Student: A glutamate sits on a helix beside a hydrophobic patch in our target, the FeS cluster biogenesis domain-containing protein from Paucilactobacillus suebicus.

The target sequence is: MVKMKLTVSKEAAKYIENHLNHPNQKLLLSYDDGVGPFSKVGVCSLDTAFQIIAVSKELPTPDYDAKLESNIGEFEYKAYSKAYLGENLRLDLNEKYKTLSLSSEEETLDSSIVLLDLTGNTEEFV

The starting nanobody is: QVQLVESGGGLVQAGGSLRLSCAASERISDFYAMGWFRQAPGKEREFVAAIKIVIDSTDYADSVKGRFTISRDNNKNTISLQMNSLKPEDTAVYYCAANKRLFSSVRSEYYDHWGQGTQVTVSS

Folding the sequences together gives this model.
């Protein structure tokens, strides 16, 4: 089975580093379909809600039970959300609007990803 | 497992030049950042220079700006440190380091892979 991989563009990597450059972070790729107990955290997506969330490396994230390799390091994600992803993912920056977009080989999955830094949060994520 | 091997150290007179190389056991494009640190006897290891491979940017310690230049050679899987206008204060063991994750390139605790070091001695 082909392993999932995320490729982050040079421009997207710069954007993320400028907003999330903390020494003890881990990154989550979080699917939020607009339902459930955690769908309300600052999300303003049109059709689907993927978020990139930075949290403390030590924070337990038991529901983020799968790992996604990338050229900027590892992301944790919820294994059930694999159905909404693909095997060869890209994260790009729209320079005009300063928005991150996630795509697969076949389609754009989210054209305006929310980038959240919750590194100070000590509550468990579910 | 990643291996990093430094070369090019030696003895040089003050005002002279030296070029260090670091060979990696895998493609350097697999790393987010690579860099150089140094440690003089009785001192803590300190940052010298780094290159963030993914975003193609460089950082230098203030003490070496304008004198040292970090570069990469993707074909040889190496990074290099050109050291000019060397001073006795530059005497140290120089270490190559690399990491695969997006975060600070100047802090040694965020580098996952280290070489064994090469001695640079600058005589007056």
């Amino acid at each position: 089975m082909v392993k999932m991989k995320l490729t982050v563009s040079k421009e997207a990597a710069k954007y993320i580093e400028n907003h999330l450059n903390h020494p003890n972070q881990k990154l989550l790729l979080s699917y939020d379909d607009g339902v459930g107990p955690f769908s309300k955290v600052g999300v303003c997506s049109l059709d689907t809600a993927f978020q990139i969330i930075a949290v403390s490396k030590e924070l337990p994230t038991p529901d983020y039970d799968a790992k996604l390799e990338s050229n900027i390091g590892e992301f944790e994600y919820k294994a059930y959300s694999k159905a909404y992803l693909g095997e060869n993912l890209r994260l790009d920056l729209n320079e005009k609007y300063k928005t991150l977009s996630l795509s697969s080989e076949e389609e754009t999955l989210d054209s305006s990803i929310v980038l959240l830094d919750l590194t100070g949060n000590t509550e468990e994520f579910v | 497992q990643v291996q990093l091997v430094e070369s090019g150290g030696g003895l040089v007179q003050a005002g002279g030049s030296l070029r260090l190389s670091c060979a990696a056991s895998e493609r350097i494009s697999d790393f987010y950042a690579m860099g150089w640190f140094r440690q003089a006897p009785g001192k803590e290891r300190e940052f010298v220079a780094a290159i963030k491979i993914v975003i193609d940017s460089t950082d230098y310690a203030d003490s070496v700006k304008g004198r040292f230049t970090i570069s990469r050679d993707n074909n040889k899987n190496t990074i290099s440190l050109q050291m000019n206008s060397l001073k006795p204060e530059d005497t140290a063991v120089y270490y190559c380091a690399a990491n695969k994750r997006l975060f600070s390139s100047v802090r040694s605790e965020y580098y996952d892979h280290w070489g064994q070091g090469t001695q640079v001695t600058v005589s007056s």

How do they meet?

Tutor: Every structure and outcome here comes from computation rather than measurement. Numbering each chain sequentially, that glutamate is target E17. It forms a hydrogen bond with binder Y32 in CDR1 and a salt bridge with binder K52 in CDR2. In CDR3, binder K100 and L102 pair backbone to backbone with target loop residues G73 and I72. This design is our reference until a trial beats it.

Student: Does K100N/S104T retain less affinity than the reference?

Tutor: Yes, it is predicted to retain less. Binder K100 has that backbone bond, while S104 has no steady contact. The variant cannot be placed reliably, so contacts do not explain the loss.

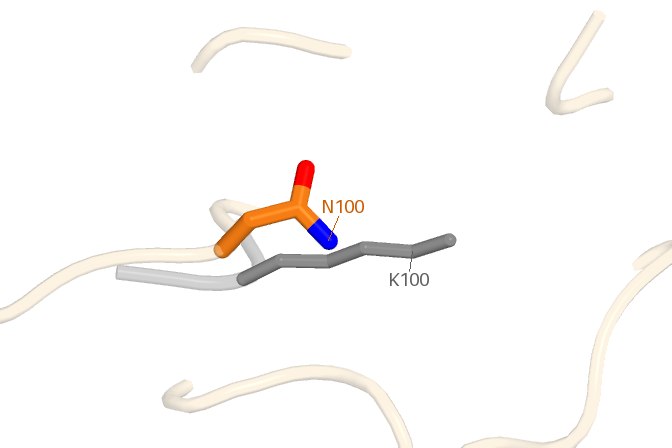
Binder K100N is shown with no target residue near enough to draw; close-ups colour old side chains gray, new ones orange and target residues blue. The close-ups each come from a single predicted structure, whose polar contacts are dashed; the discussion ignores those that don't recur across predictions.

Student: Is Y32W tolerated without loss of affinity?

Tutor: No, predicted affinity falls sharply. The tyrosine bonds to target E17 and rests against I72, whereas tryptophan yields no dependable binding arrangement. Its larger ring, lacking the hydroxyl, probably cannot reproduce that bond.

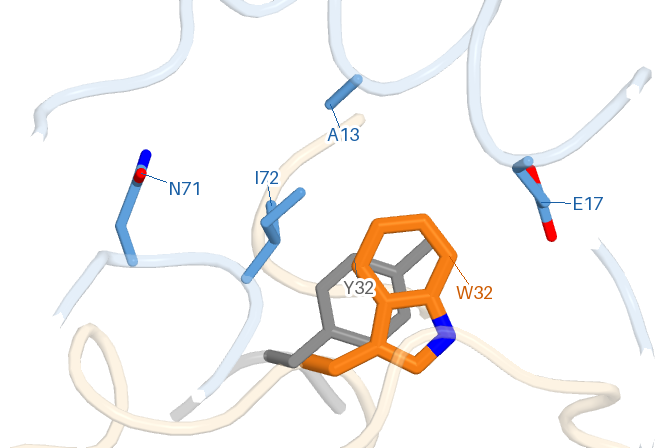
Binder Y32W is shown with target A13, E17, N71 and I72.

Student: Is R101Q/F103S a gain, a loss or neutral for binding?

Tutor: A predicted gain, and both changes enter the reference. Binder R101 puts a positive charge near target K57; neutral glutamine instead lies against target G73 and hydrogen-bonds to the E74 backbone. Binder F103 contacts target Q25, while serine only grazes E17 and P23. Relieving repulsion plausibly helps, but neither change is tested alone.

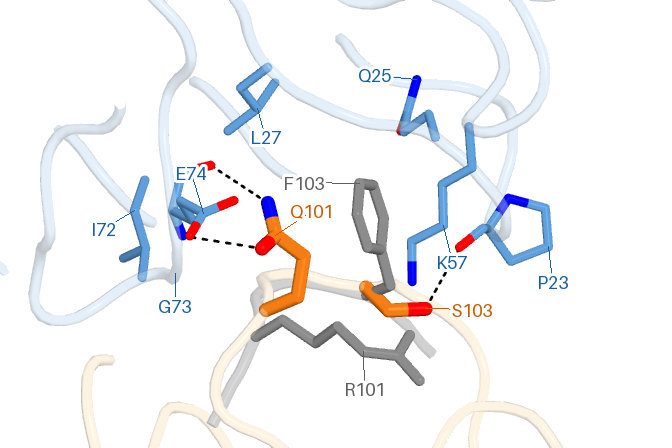
Binder R101Q/F103S is shown with target P23, Q25, K57, G73 and E74.

Student: Would L102I make the nanobody bind any differently?

Tutor: Yes, it is expected to bind more strongly, and the change is kept. Isoleucine preserves the backbone bond and the contacts with target I16, E17 and I72, and adds L20. Branching closer to the backbone seems to suit this hydrophobic patch.

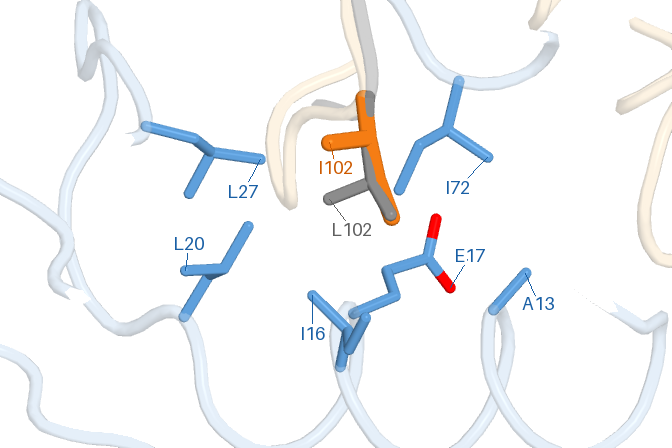
Binder L102I is shown with target I16, E17, L20 and I72.

Student: Is I55Q/K100H going to bind worse?

Tutor: Yes, worse, by prediction. In CDR2, binder Q55 keeps isoleucine's contacts with target A13 and K14 and adds a hydrogen bond to E17. Binder H100 retains the backbone bond to target G73. These contacts leave the loss unexplained: an extra hydrogen bond guarantees nothing.

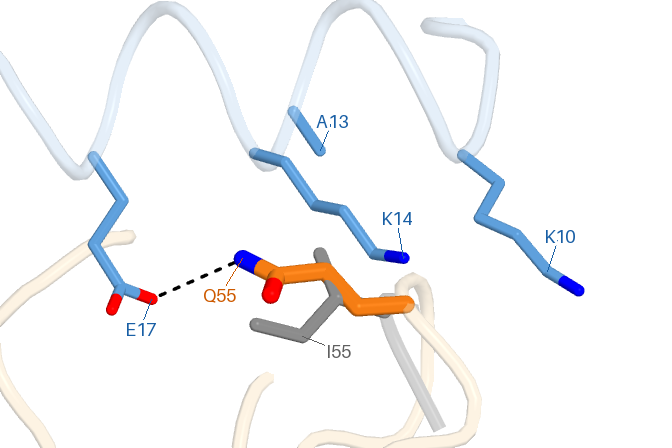
Binder I55Q is shown with target K10, A13, K14 and E17.

Student: What is the effect of I102L/S103E on binding?

Tutor: Negative, and the predicted drop is large. Binder E103 replaces serine's glancing contacts with a salt bridge to target K57 and a hydrogen bond to the N24 backbone. But leucine at binder 102 loses target I16, E17 and L20. The new polar contacts may come at the expense of hydrophobic packing.

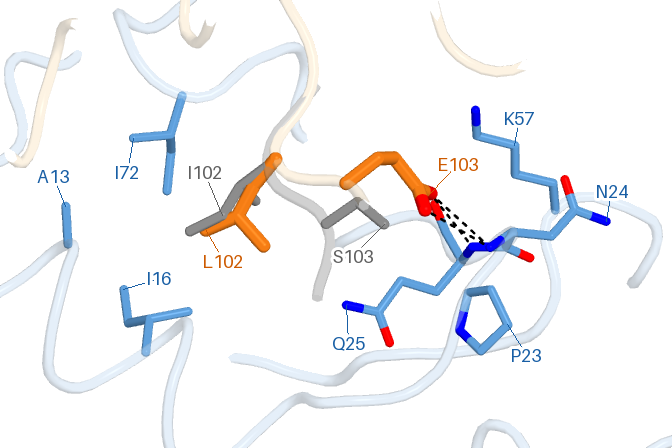
Binder I102L/S103E is shown with target I16, N24, K57 and I72.

Student: Does Q101W/Y110H retain less affinity than the reference?

Tutor: Yes, its computed affinity is lower. Binder W101 leans on target E74 but gives up glutamine's hydrogen bond and G73 contact. Further along CDR3, H110 keeps target P23 but loses N24, and binder I102 loses target L20. Any of these could contribute.

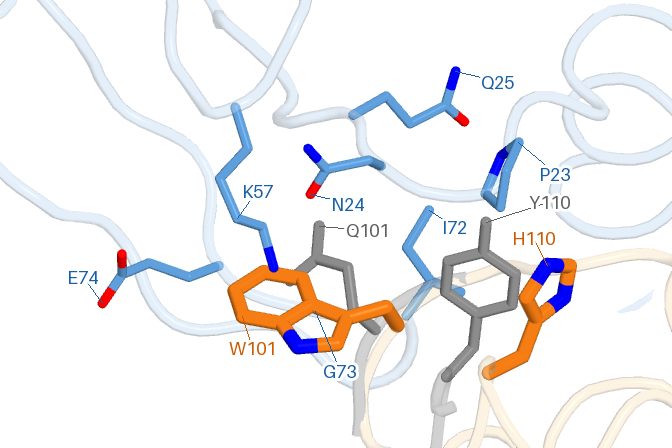
Binder Q101W/Y110H is shown with target P23, N24, G73 and E74.

Student: Is V54F/K100N tolerated without loss of affinity?

Tutor: No, much predicted affinity is lost. In CDR2, binder V54 touches target N71 and I72; phenylalanine also reaches S9, K10 and A13. Meanwhile, binder I55 loses target A13, and binder N100 lacks the backbone bond to target G73. The ring may crowd its neighbour, or asparagine may unsettle CDR3.

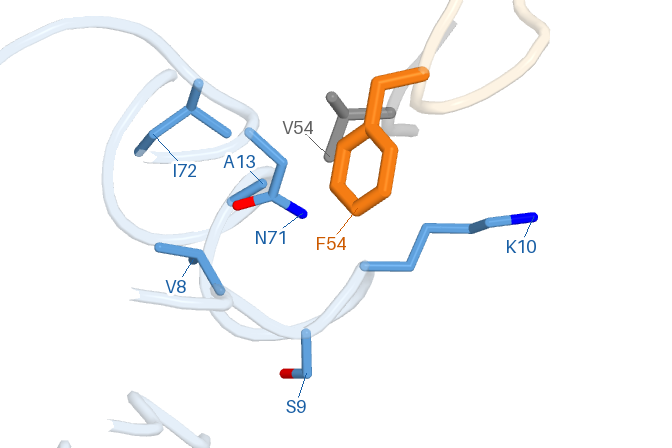
Binder V54F is shown with target S9, K10, A13, N71 and I72.

Student: How would you label S104V: gain, loss or neutral?

Tutor: A loss in modelled binding. The serine only brushes target E17, L20 and H22, while valine sits against E17, L20 and P23. The closer contact does not explain the result, though covering part of a charged glutamate with a nonpolar group could be costly.

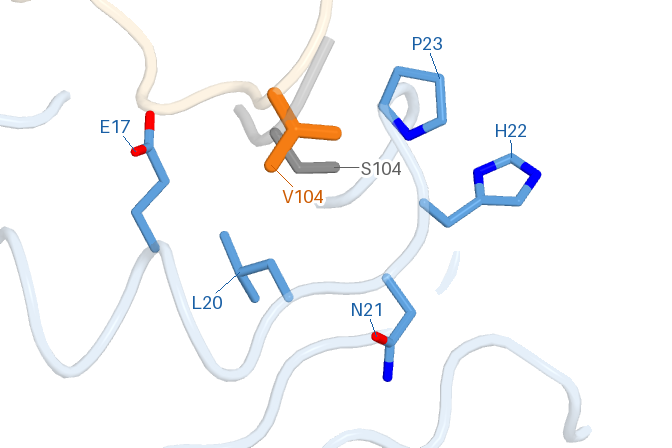
Binder S104V is shown with target E17, L20, H22 and P23.

Student: Would Y32N bind any differently from the reference?

Tutor: Yes, far more weakly, as computed. Asparagine loses the hydrogen bond to target E17 and scarcely reaches I72, and binder I102 loses target L20. Polarity alone is apparently insufficient without tyrosine's reach.

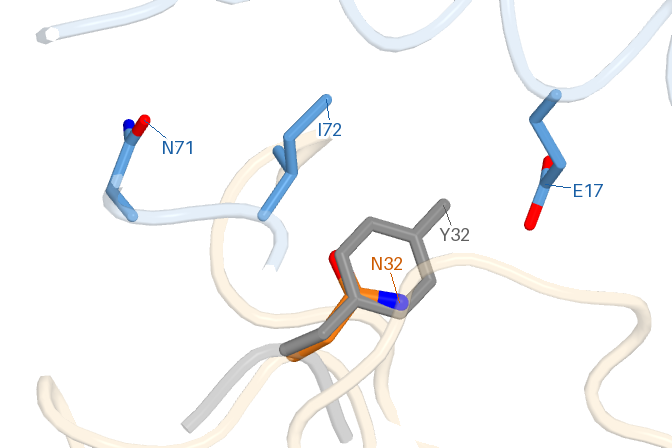
Binder Y32N is shown with target E17, N71 and I72.

Student: Is I55E/I102Y going to bind worse?

Tutor: Yes, it is predicted to bind far worse. Both isoleucines rest against the target helix, and the variant has no trustworthy placement. Charge at binder 55 or bulk at 102 could be responsible, but there are no new contacts to judge from.

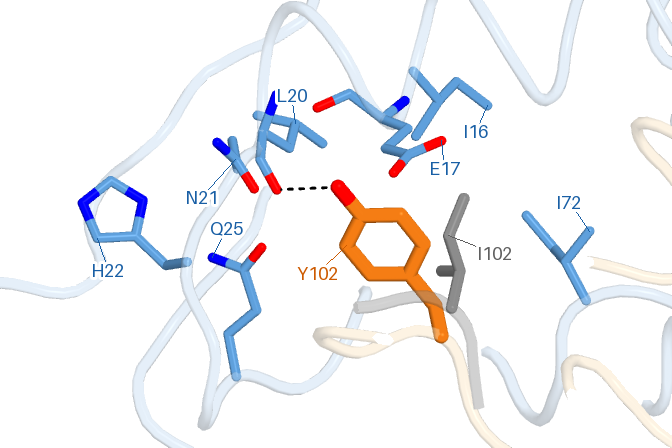
Binder I102Y is shown with target I16, E17, L20 and I72.

Student: How does I102V/Y110S affect binding?

Tutor: Neutral is the prediction, so the reference stays. Valine, branched like isoleucine, keeps the same target partners. Binder S110 loses most of tyrosine's contact with target P23 and N24. Possibly in compensation, binder R107 meets target P23, and binder D112 forms a salt bridge with target K57.

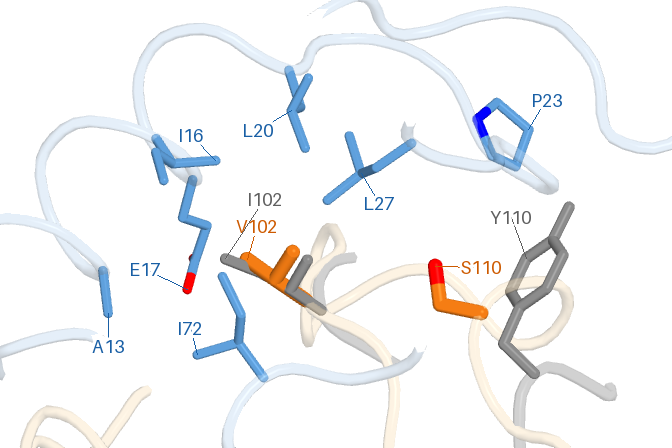
Binder I102V/Y110S is shown with target I16, L20, P23 and I72.

Student: Does I55L/N99R retain less affinity than the reference?

Tutor: No, it is predicted to hold more, and both changes carry forward. Binder L55 keeps target A13 and K14 and adds K10, while binder V54 moves from target N71 and I72 to A13. Leucine may suit the lysines' hydrocarbon stems. Neither residue at binder 99, in CDR3, makes steady contact, but an indirect contribution remains possible.

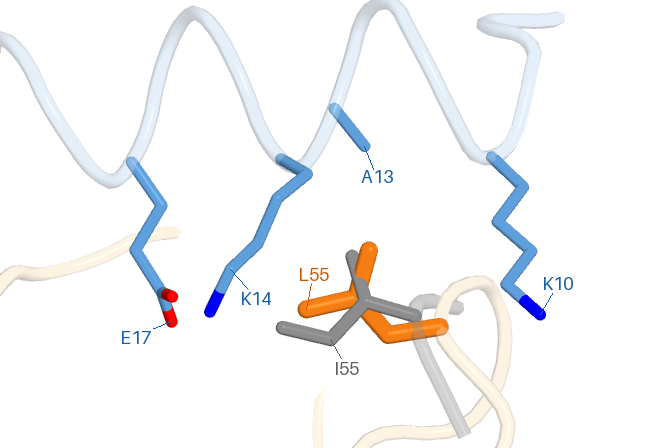
Binder I55L is shown with target K10, A13, K14 and E17.

Student: Is I102Y/Y110H tolerated without loss of affinity?

Tutor: No, computed affinity drops steeply. Binder Y102 gains target L27 and a hydrogen bond to Q25 but loses I16. Binder H110 stays against target P23 and adds a bond to its backbone. Tyrosine may be too large to sit as isoleucine does, although this trial cannot separate the changes.

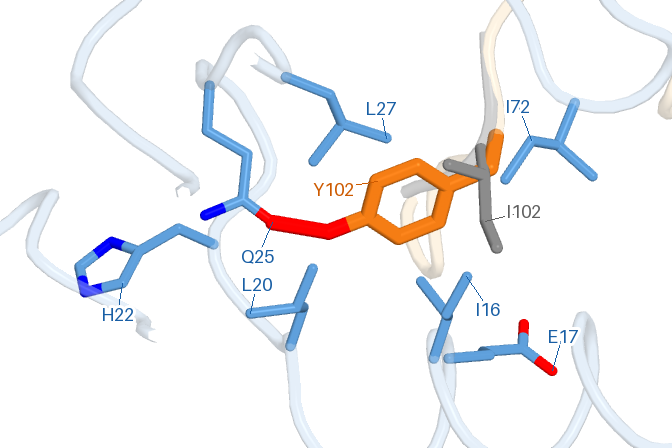
Binder I102Y is shown with target I16, L20, Q25, L27 and I72.

Student: Is S29Q/Y32L a gain, a loss or neutral?

Tutor: A large predicted loss. In CDR1, Q29 gives up serine's faint contact with target N71, and binder L32 keeps target I72 but cannot hydrogen-bond to E17. The nanobody shifts, breaking the bonds from its K100 and Q101 to target G73 and E74.

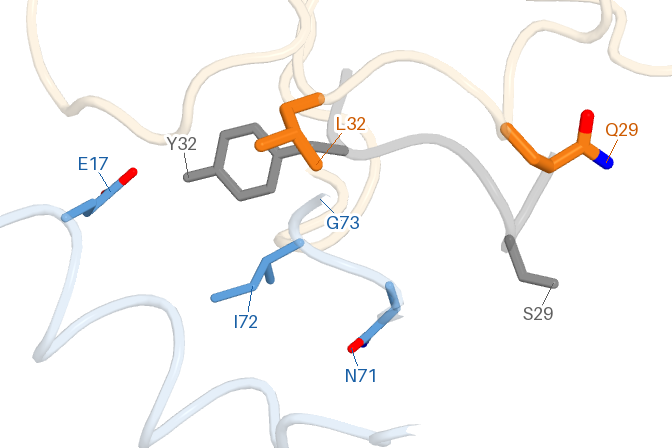
Binder S29Q/Y32L is shown with target E17, N71, I72 and G73.

Student: Would Y32T/S105N bind any differently?

Tutor: Yes, it is expected to bind much more weakly. Threonine touches target I72 but loses the E17 bond, which again suggests that tyrosine's reach matters. In CDR3, N105 loses serine's contact with target P23, and binder I102 slips off target I16 and L20.

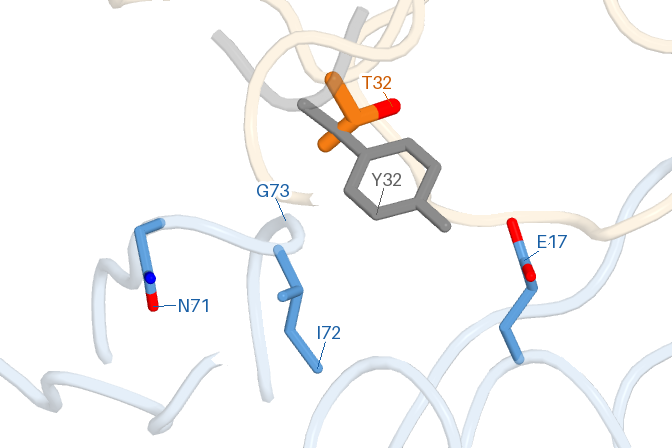
Binder Y32T is shown with target E17, N71, I72 and G73.

Student: Which design is best overall?

Tutor: The one carrying I55L/N99R/R101Q/L102I/F103S, predicted to bind far better than the start, with a confidently modelled interface.

Its sequence is: QVQLVESGGGLVQAGGSLRLSCAASERISDFYAMGWFRQAPGKEREFVAAIKIVLDSTDYADSVKGRFTISRDNNKNTISLQMNSLKPEDTAVYYCAARKQISSSVRSEYYDHWGQGTQVTVSS

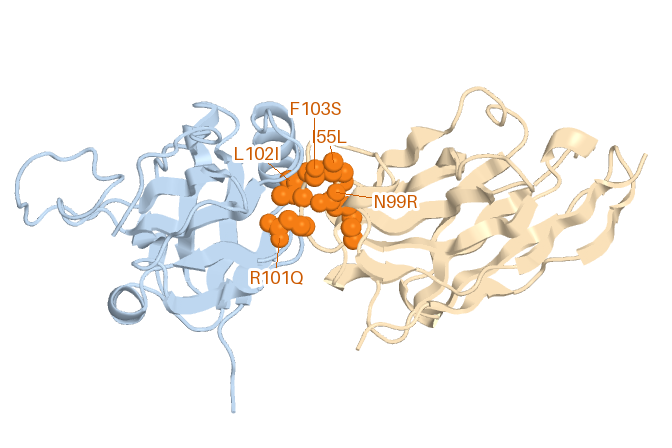
The final complex shows the target in pale blue and the binder in pale orange, with side chains that differ from the start as orange spheres.

Student: What does this target want from a binder?

Tutor: The predictions favor tyrosine at binder 32, spanning target E17 and I72, with binder K52, never varied, supplying the salt bridge. At binder 102 they favor a compact, beta-branched hydrophobic residue against target I16, L20 and I72: isoleucine, or possibly valine.

From paired changes, they favor leucine at binder 55 along the helix, alongside R99, and glutamine at 101, bonded to the target E74 backbone, alongside a small binder S103. They also favor keeping binder K100 with its backbone bond, and some contact with target P23.

They disfavor replacing binder Y32 or putting valine at 104 and, less certainly, aromatic bulk at 54, 101 or 102 and polar residues at 55. New hydrogen bonds and salt bridges appear to be a poor trade for packing lost at binder 102.